Interviewer: The target is the HTH HARE-type domain of the probable DNA-directed RNA polymerase subunit delta from Limosilactobacillus reuteri subsp. reuteri: LSMIEVAHAILAHHGKAMAFVDLTNEVQQYLGKSDEEIRERLAQFYTDLNVDGSFISLGDNTWGLRAW

The starting antibody Fv, numbered sequentially along its heavy (HC) and light (LC) chains, is: VH: QVQLVQSGAEVKKPGASVKVSCKASGYTFTTHDIEWVRQAPRQGLEWMGEINPDSGKTRLNQKFKDRVTMTRDTSTSTVYMELSSLRSEDTAVYYCARTRFFYPMGYWGQGTLVTVSS VL: DIVMTQTPLSLSVTPGQPASISCRSSQSLVDSYGDTNFYWYLHKPGQPPQLLIYEVSKRFSGVPDRFSGSGSGTDFTLKISRVEAEDVGVYYCMQGVQIPPTFGGGTKVEIK

Structure prediction before any mutation:
Amino acid sequence: LSMIEVAHAILAHHGKAMAFVDLTNEVQQYLGKSDEEIRERLAQFYTDLNVDGSFISLGDNTWGLRAW
Amino acid sequence: QVQLVQSGAEVKKPGASVKVSCKASGYTFTTHDIEWVRQAPRQGLEWMGEINPDSGKTRLNQKFKDRVTMTRDTSTSTVYMELSSLRSEDTAVYYCARTRFFYPMGYWGQGTLVTVSS
Amino acid sequence: DIVMTQTPLSLSVTPGQPASISCRSSQSLVDSYGDTNFYWYLHKPGQPPQLLIYEVSKRFSGVPDRFSGSGSGTDFTLKISRVEAEDVGVYYCMQGVQIPPTFGGGTKVEIK
């Protein structure tokens, strides 16, 4: 599973917007990735959130699902 | 329950080395970086460096880079910090702490007093 | 290195009264994602340090809501709305925006 696929599932399960830092930590925990692996992928994950039509920024780097 | 249990207090002479251990339990050892922080008497906290327990890669405070070595043993879920060429100003309590990427140093070991005296 | 300056150096507080601690950084703590990598720790007597606040204002797990953090850019504040006996210790601010992470000098909080 990709970070973006896991992020979608996490947001859908929580039903509430999440700060980027909290969402990233939940994605890391689910995937079992190390801090180094997340660090290496973080810029791409942020880009994916911005370009994926399923996600919407709510300000202050807080993210939700557009379908809400 | 996340626990970090450190090795016991040490007394060393100037010029010697010390190796402090930090045994992790209650989580998957390889998923979180381990930080090392020290506190000299009547002083604040000073970050020494961190180790990725999966890869063994480190990021070190440049102040210590020539004297500090950080290693791990994944079979015992233990990280080690070795400080060489000890001086009296290295007398401090040394802590290990577990970081999640955005929650730095959320869980700490009990500390290890290292005393350097001639 | 980023210098973190805390004030006051110590506070003596009557139980149940508020307390306020300030921290100023020598440069902005905002990262490339727009998040501010600023943290508060408490070092209680006889215990290791503990994380209280992450990302300026977010309470870490298990931290009571009488603790609140605020600030932006280079100026940050920790407030304790009603100081209790278990809040005694030395409070440290920390930045995590660049290596090495650096701590403030500490603020000792005591009960009168």
């Amino acid at each position: 599973l990709s970070m973006i696929e896991v992020a979608h599932a996490i947001l859908a399960h929580h039903g509430k917007a999440m700060a980027f830092v909290d969402l990233t930590n939940e994605v890391q925990q689910y995937l079992g990735k190390s801090d180094e692996e997340i660090r290496e992928r973080l810029a791409q994950f942020y880009t994916d959130l911005n370009v994926d039509g399923s996600f919407i920024s709510l300000g202050d780097n807080t993210w939700g699902l557009r379908a809400w | 329950q996340v626990q970090l249990v450190q090795s016991g207090a040490e007394v060393k002479k100037p010029g010697a080395s010390v190796k402090v251990s930090c045994k992790a339990s209650g989580y998957t050892f390889t998923t979180h970086d381990i930080e090392w922080v020290r506190q000299a008497p009547r002083q604040g906290l000073e970050w020494m460096g961190e180790i990725n327990p999966d890869s063994g890669k480190t990021r070190l405070n440049q102040k210590f880079k020539d004297r500090v070595t950080m290693t791990r043993d994944t079979s015992t879920s233990t990280v080690y910090m070795e400080l060489s060429s000890l001086r009296s100003e290295d007398t401090a309590v040394y802590y290990c702490a577990r970081t999640r990427f955005f929650y730095p140093m959320g869980y700490w070991g009990q500390g290890t007093l290292v005393t350097v005296s001639s | 290195d980023i210098v973190m300056t805390q004030t006051p150096l110590s506070l003596s507080v009557t139980p149940g009264q508020p307390a306020s601690i300030s921290c100023r950084s020598s440069q902005s703590l905002v990262d490339s994602y727009g998040d501010t990598n600023f943290y508060w720790y408490l070092h209680k007597p006889g215990q290791p340090p503990q994380l209280l606040i992450y990302e300026v204002s977010k309470r870490f797990s298990g931290v009571p809501d009488r603790f609140s953090g605020s600030g932006s850019g280079t100026d940050f504040t920790l407030k304790i709305s009603r100081v209790e006996a278990e809040d005694v210790g030395v409070y440290y601010c920390m930045q995590g925006v660049q290596i090495p992470p650096t701590f403030g000098g500490g603020t000792k909080v005591e009960i009168k």

Designer: Every structure and outcome here is predicted, and none is measured.

Interviewer: Should HC D54K with LC Y33Q and G34N be considered a gain-of-binding mutant?

Designer: No, it probably loses predicted binding, so the start remains the incumbent. HC K54 turns repulsion from target E37 into a salt bridge, but LC Q33 gives up tyrosine's contacts with target A43, and LC N34 adds little. Their effects can't be separated.

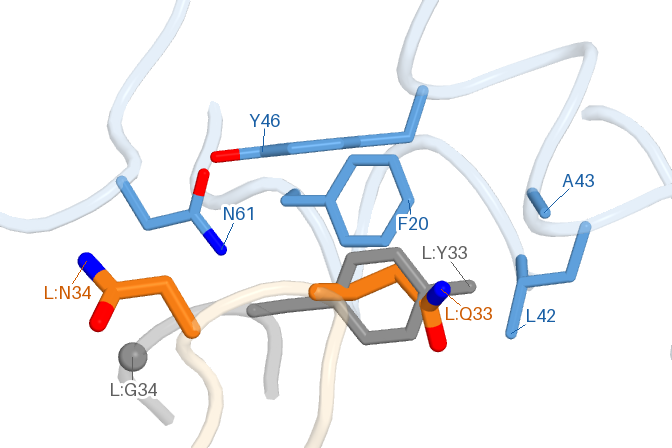
LC Y33Q and G34N near target F20, A43 and N61, with old side chains gray, new ones orange and target residues blue. Here and below, any dashes link polar atoms that lie close in one sampled model; the discussion ignores those that don't recur across predictions.

Interviewer: Does HC K57R with LC V30L impair binding?

Designer: No, predicted binding is left intact, and the incumbent stays. Arginine preserves the salt bridge to target E36, while neither residue at LC 30 makes steady contact.

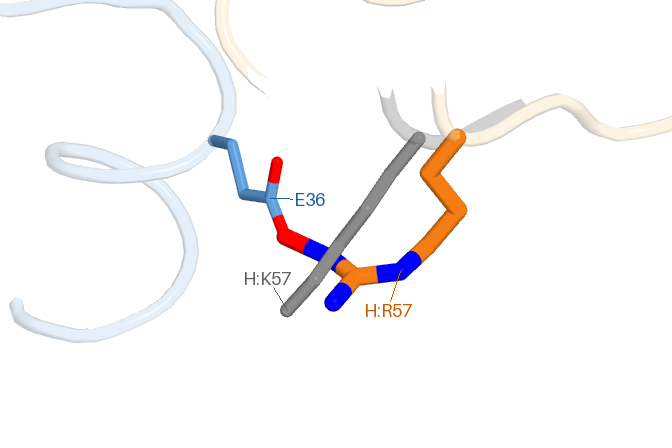
HC K57R beside target E36.

Interviewer: Does binding rise after HC K57R and F102L with LC D35N?

Designer: No, it stays flat in the prediction, so none is kept. HC R57 still pairs with target E36. The smaller HC L102 holds target V21 but releases T24 and L42, and LC N35 hydrogen-bonds to target N61 without needing a charge.

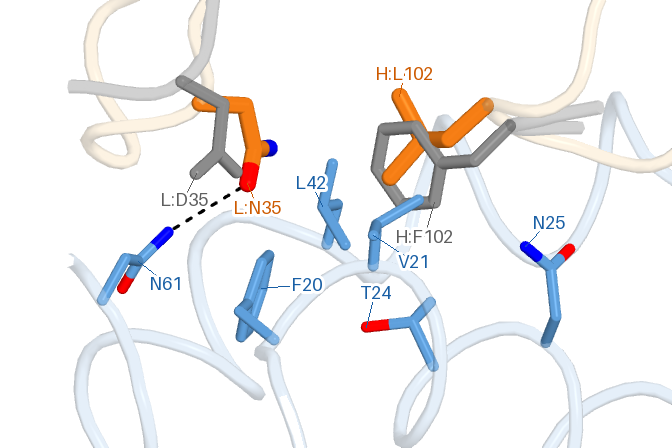
HC F102L and LC D35N near target V21, T24, L42 and N61.

Interviewer: Is HC T31R and F102L with LC Y33F a gain-of-binding combination?

Designer: Yes, it gains predicted binding and becomes the incumbent. HC R31 trades a bond to target Q28 for backbone bonds at G32 and D35, and HC H32 also bonds to that aspartate. HC L102 rests against target V21 and N25. LC F33 loses the hydroxyl's bond to target A43 but still covers F20, L42, A43 and Y46. The new anchoring may explain the gain, though no mutation is isolated.

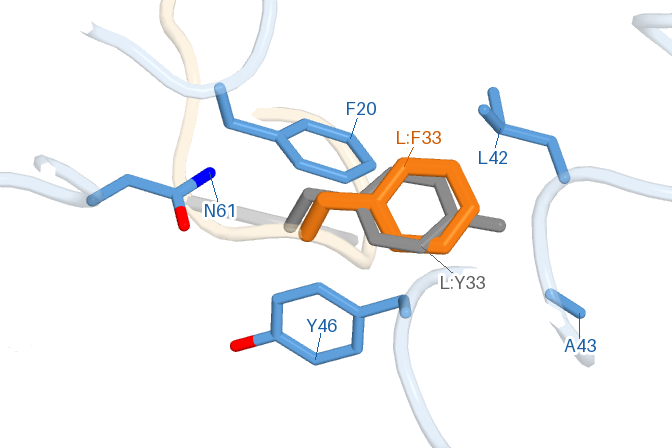
LC Y33F against target F20, L42, A43 and Y46.

Interviewer: Does HC H32K with LC D35H and Y54H weaken binding?

Designer: Yes, predicted binding is impaired, and the incumbent stands. The replaced residues hydrogen-bond to target D35, N61 and D22, respectively. Disturbing them together may be costly, but the mutant can't be placed reliably, so its contacts are unknown.

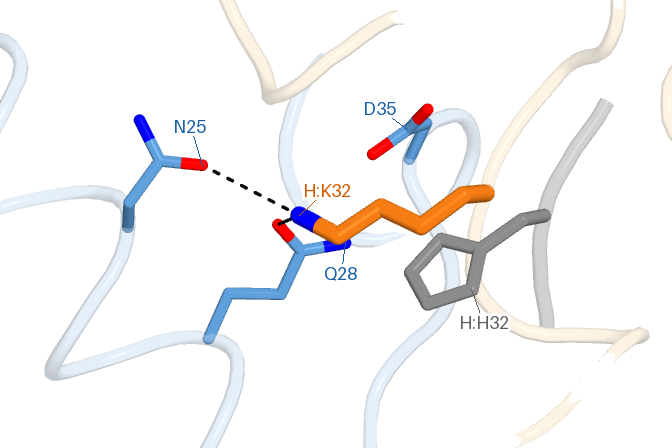
HC H32K with target N25, Q28 and D35.

Interviewer: Tell me whether binding rises after HC N52S with LC F33Q and D35N.

Designer: Yes, it is predicted to rise, and all three carry forward. HC S52 lies against target E36 in place of a hydrogen bond. LC Q33 leaves target A43 but retains F20, L42 and Y46, so that patch apparently needs no aromatic ring. LC N35 keeps the bond to target N61 and adds contact with V21. These small shifts don't clearly explain the gain.

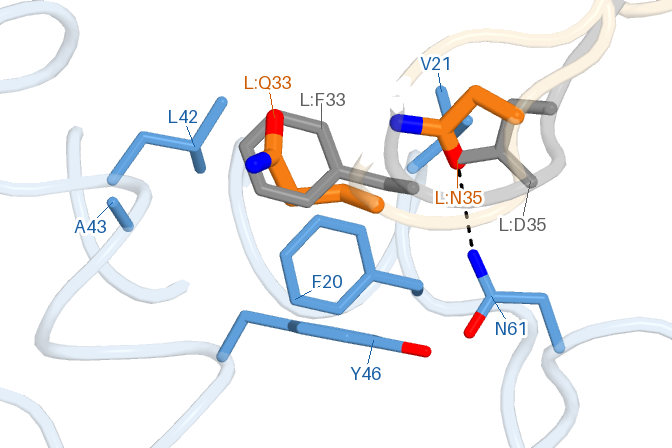
LC F33Q and D35N near target F20, V21, Y46 and N61.

Interviewer: Should HC T30L and Y103K with LC E55W count as a gain?

Designer: No, the mutant loses predicted binding and is dropped. HC K103 gains a salt bridge to target D22 but gives up tyrosine's contact with V21. LC W55 still meets target V21, and HC L30 stays peripheral. Lost packing, including at target T24 and L42, may outweigh the charge pair.

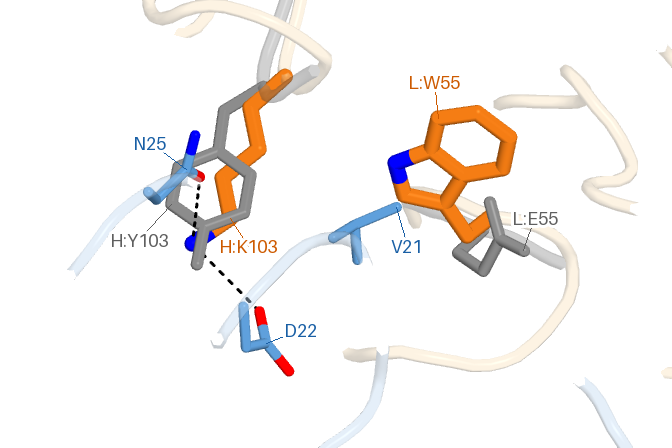
HC Y103K and LC E55W near target V21, D22 and N25.

Interviewer: Do HC T99R and R100H with LC S32Y impair binding?

Designer: Yes, severely in the prediction, so the incumbent stays. HC R100 hydrogen-bonds to target N25 and Q29, whereas the other replaced residues only graze the surface. That makes losing this arginine a suspect, but there is no trustworthy mutant structure to check.

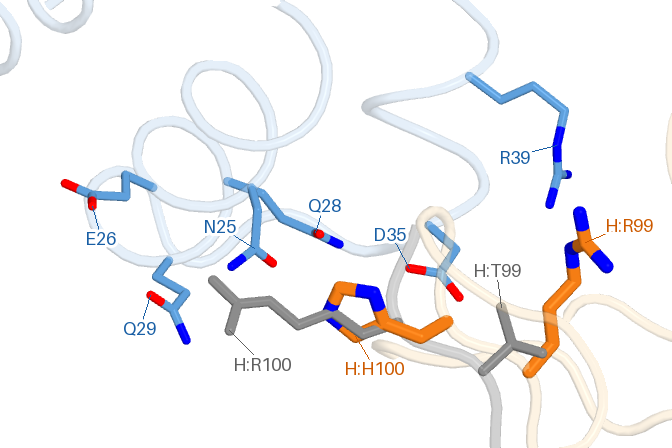
HC R100H and T99R with target N25, Q29 and D35.

Interviewer: Does binding increase with HC F101E plus LC Q33S and N35Y?

Designer: No, modelled binding stays level, and nothing is kept. HC E101 forms a salt bridge with target R39, but sits near the like-charged D35 and abandons T24 and L42. Both LC mutations lose bonds to target N61. Gains and losses plausibly cancel.

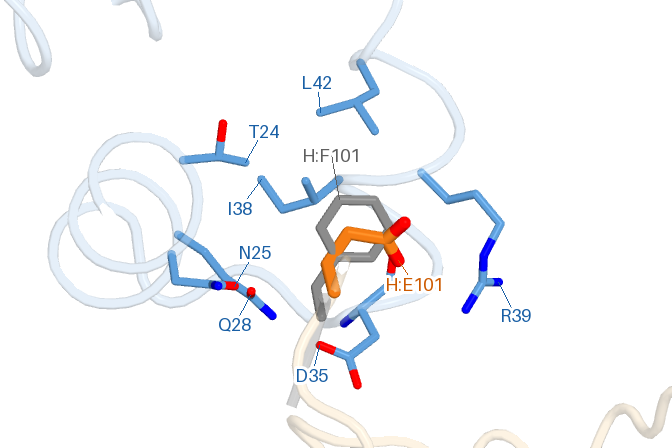
HC F101E among target D35, I38, R39 and L42.

Interviewer: Do HC T99A and F101I with LC G34N make a gain-of-binding mutant?

Designer: Yes, it gains predicted binding and is the new incumbent. HC I101 keeps phenylalanine's contacts with target I38, R39 and L42, suggesting that a branched aliphatic chain suits this largely nonpolar patch. LC N34 adds a backbone hydrogen bond to target N61, while HC A99 remains marginal. No single mutation can take the credit.

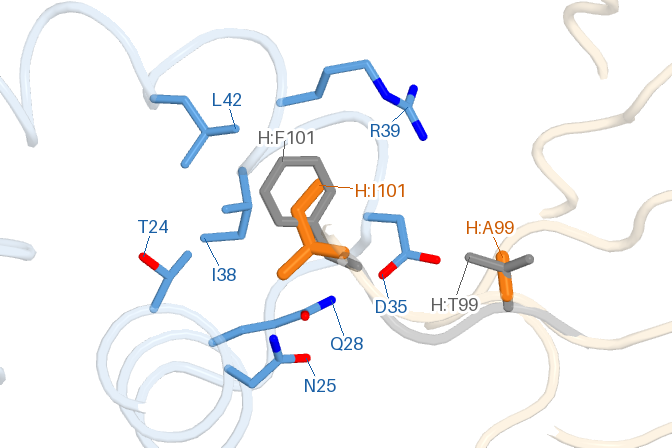
HC F101I and T99A near target D35, I38, R39 and L42.

Interviewer: Do HC A99Y and L102F with LC K58N harm binding?

Designer: No, expected binding is about the same, and the incumbent holds. The HC rings add contact with target D35 and T24, respectively, while LC N58 lets go of target V21, perhaps an even exchange.

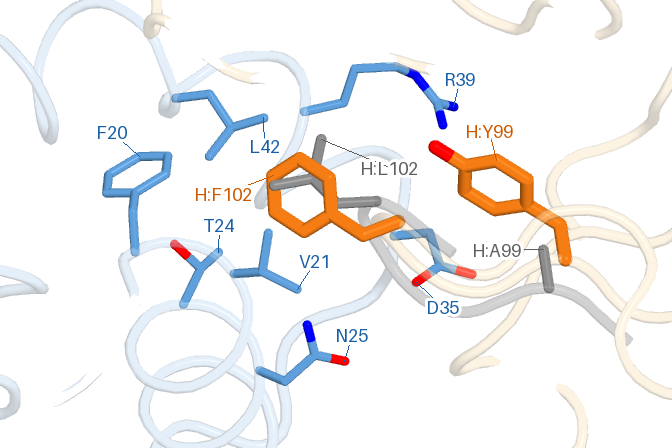
HC L102F and A99Y near target F20, V21, T24 and D35.

Interviewer: Does binding rise after HC K57H and R59Y?

Designer: No, it falls slightly in the prediction, so neither is kept. HC Y59 removes a like-charge encounter with target R39, but also the contact itself. The shorter, mostly neutral HC H57 loses the salt bridge to target E36, a plausible cost.

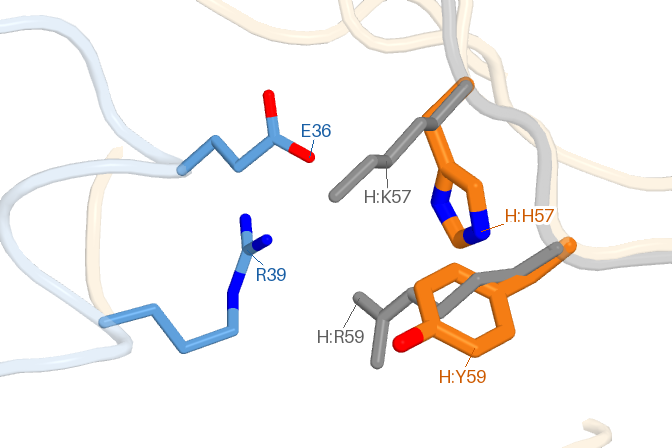
HC K57H and R59Y with target E36 and R39.

Interviewer: Should HC Y103I with LC S32K be considered a gain?

Designer: Yes, predicted binding improves, and both join the incumbent. HC 103 shifts from target N25 to V21, a natural hydrophobic partner for isoleucine. LC K32, like serine, only brushes target Y46, though its charge might favor this acidic target.

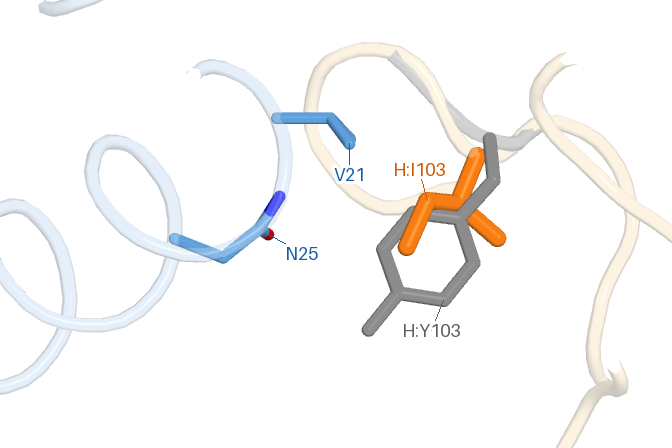
HC Y103I beside target V21 and N25.

Interviewer: Is binding impaired by HC R31N and D54K with LC Q33E?

Designer: No, it is predicted to hold steady, and the incumbent remains. HC K54 pairs with target E37, and LC E33 bonds to the backbone of target A43. HC N31 keeps the backbone bond to target D35 but leaves G32 and K33, possibly offsetting those additions.

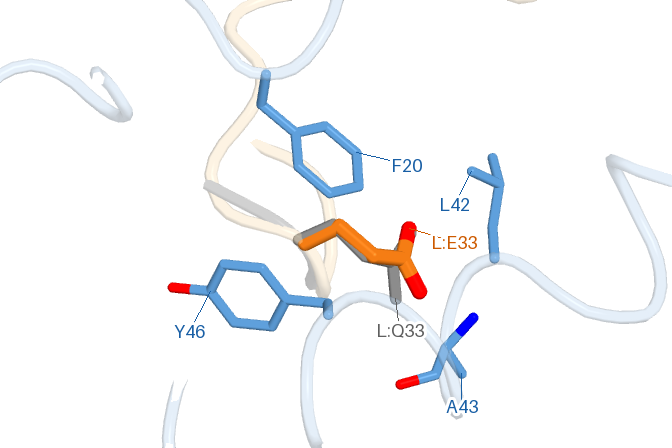
LC Q33E against target F20, L42, A43 and Y46.

Interviewer: Does binding go up after HC R100G, I101Y and I103F?

Designer: No, predicted binding falls steeply, and the mutant is discarded. Glycine loses arginine's hold on target N25, tyrosine loses packing against target D35 and R39, and phenylalanine comes away from target V21. Glycine may also loosen the loop just as it must accommodate bulkier rings.

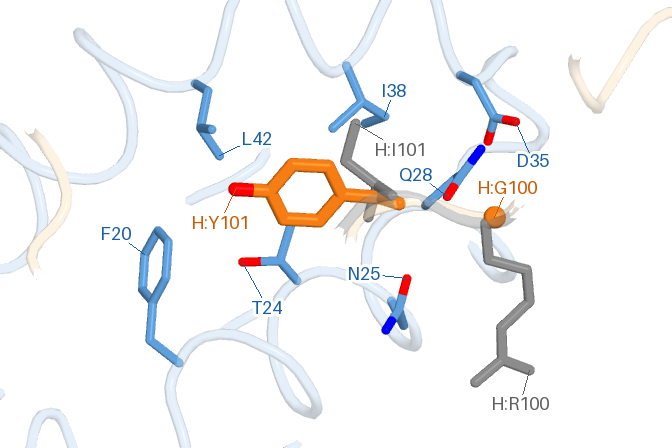
HC I101Y and R100G near target N25, D35, I38 and L42.

Interviewer: Is HC R31N with LC Q33V a gain-of-binding mutant?

Designer: No, the computed effect is neutral, leaving the incumbent in place. HC N31 leaves target G32 and K33, and LC V33 exchanges target A43 for L42. Their backbone bonds to target D35 and N61 survive, which may explain the tolerance.

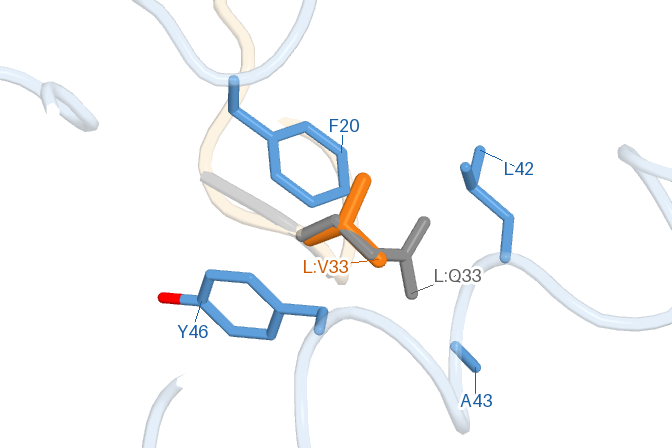
LC Q33V against target F20, L42, A43 and Y46.

Interviewer: Does HC H32Q with LC Q33E and N34G impair binding?

Designer: Yes, modelled binding weakens, so none carries forward. HC Q32 loses histidine's hydrogen bond and packing with target D35, and LC G34 loses the backbone bond to target N61. Since LC E33 also appears in a neutral mutant, those losses are the likelier causes.

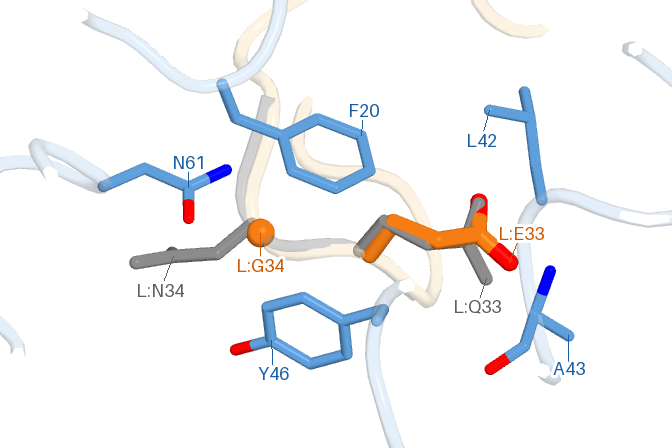
LC Q33E and N34G near target A43, Y46 and N61.

Interviewer: Tell me whether binding rises after HC R31S and S52D with LC K58F.

Designer: No, it is predicted to fall, and the incumbent stays. HC S31 leaves target G32 and K33, and LC F58 moves from target V21 to A19. HC D52 puts an acid against target E36, which now also lies near HC D33 and E50, so crowded negative charge may contribute.

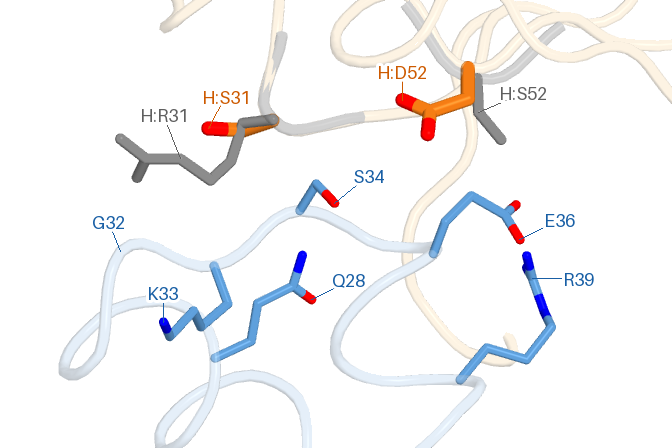
HC R31S and S52D near target G32, K33 and E36.

Interviewer: Should HC A99R with LC N35I count as a gain?

Designer: No, predicted binding is essentially unchanged, and neither is adopted. HC R99 brings positive charge near target R39. LC I35 trades the hydrogen bond to target N61 for nonpolar contact with V21, which may compensate.

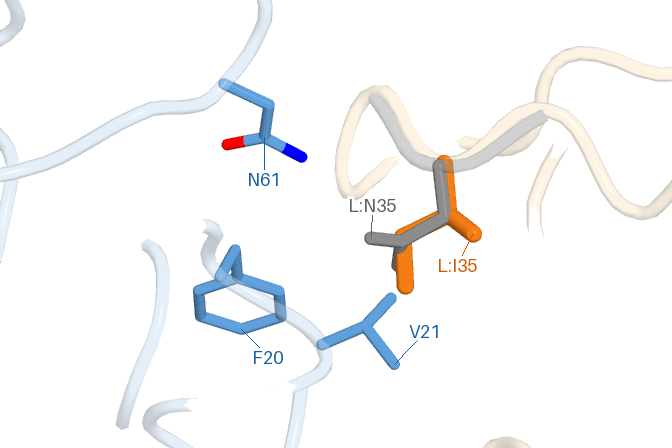
LC N35I near target F20, V21 and N61.

Interviewer: Which design is best overall?

Designer: The incumbent, predicted to bind far better than the start. It carries HC T31R, N52S, T99A, F101I, F102L and Y103I, with LC S32K, Y33Q, G34N and D35N: VH: QVQLVQSGAEVKKPGASVKVSCKASGYTFTRHDIEWVRQAPRQGLEWMGEISPDSGKTRLNQKFKDRVTMTRDTSTSTVYMELSSLRSEDTAVYYCARARILIPMGYWGQGTLVTVSS VL: DIVMTQTPLSLSVTPGQPASISCRSSQSLVDKQNNTNFYWYLHKPGQPPQLLIYEVSKRFSGVPDRFSGSGSGTDFTLKISRVEAEDVGVYYCMQGVQIPPTFGGGTKVEIK

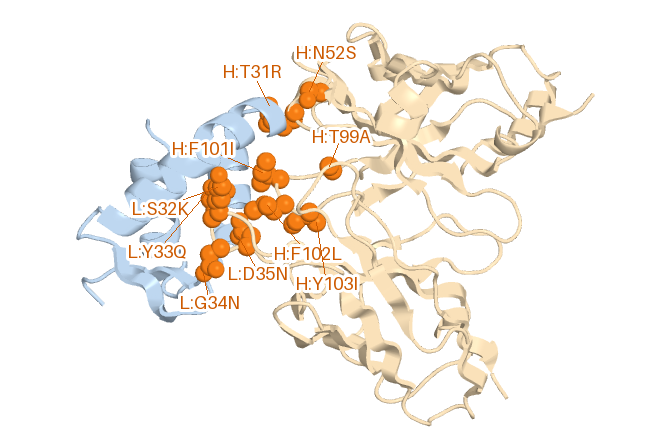
The final complex, with the target pale blue, the binder pale orange and side chains that differ from the start as orange spheres.

Interviewer: What does this target want from a binder?

Designer: The predictions favor aliphatic side chains at HC 101 to 103, covering target F20, V21, I38 and L42. Around them, they favor polar anchors: HC R100 on target N25, HC H32 and the HC 31 backbone on target D35, HC D33 on target R39, and lysine or arginine at HC 57 for target E36. LC 33 accepts varied side chains against target F20 and Y46, while asparagines at LC 34 and 35 bond to target N61.

They disfavor combinations that replace HC R100 or H32, or add an acid beside target E36. A new salt bridge is no assurance of better predicted binding when packing is lost with it. Because the mutations come in groups, these preferences remain inferences.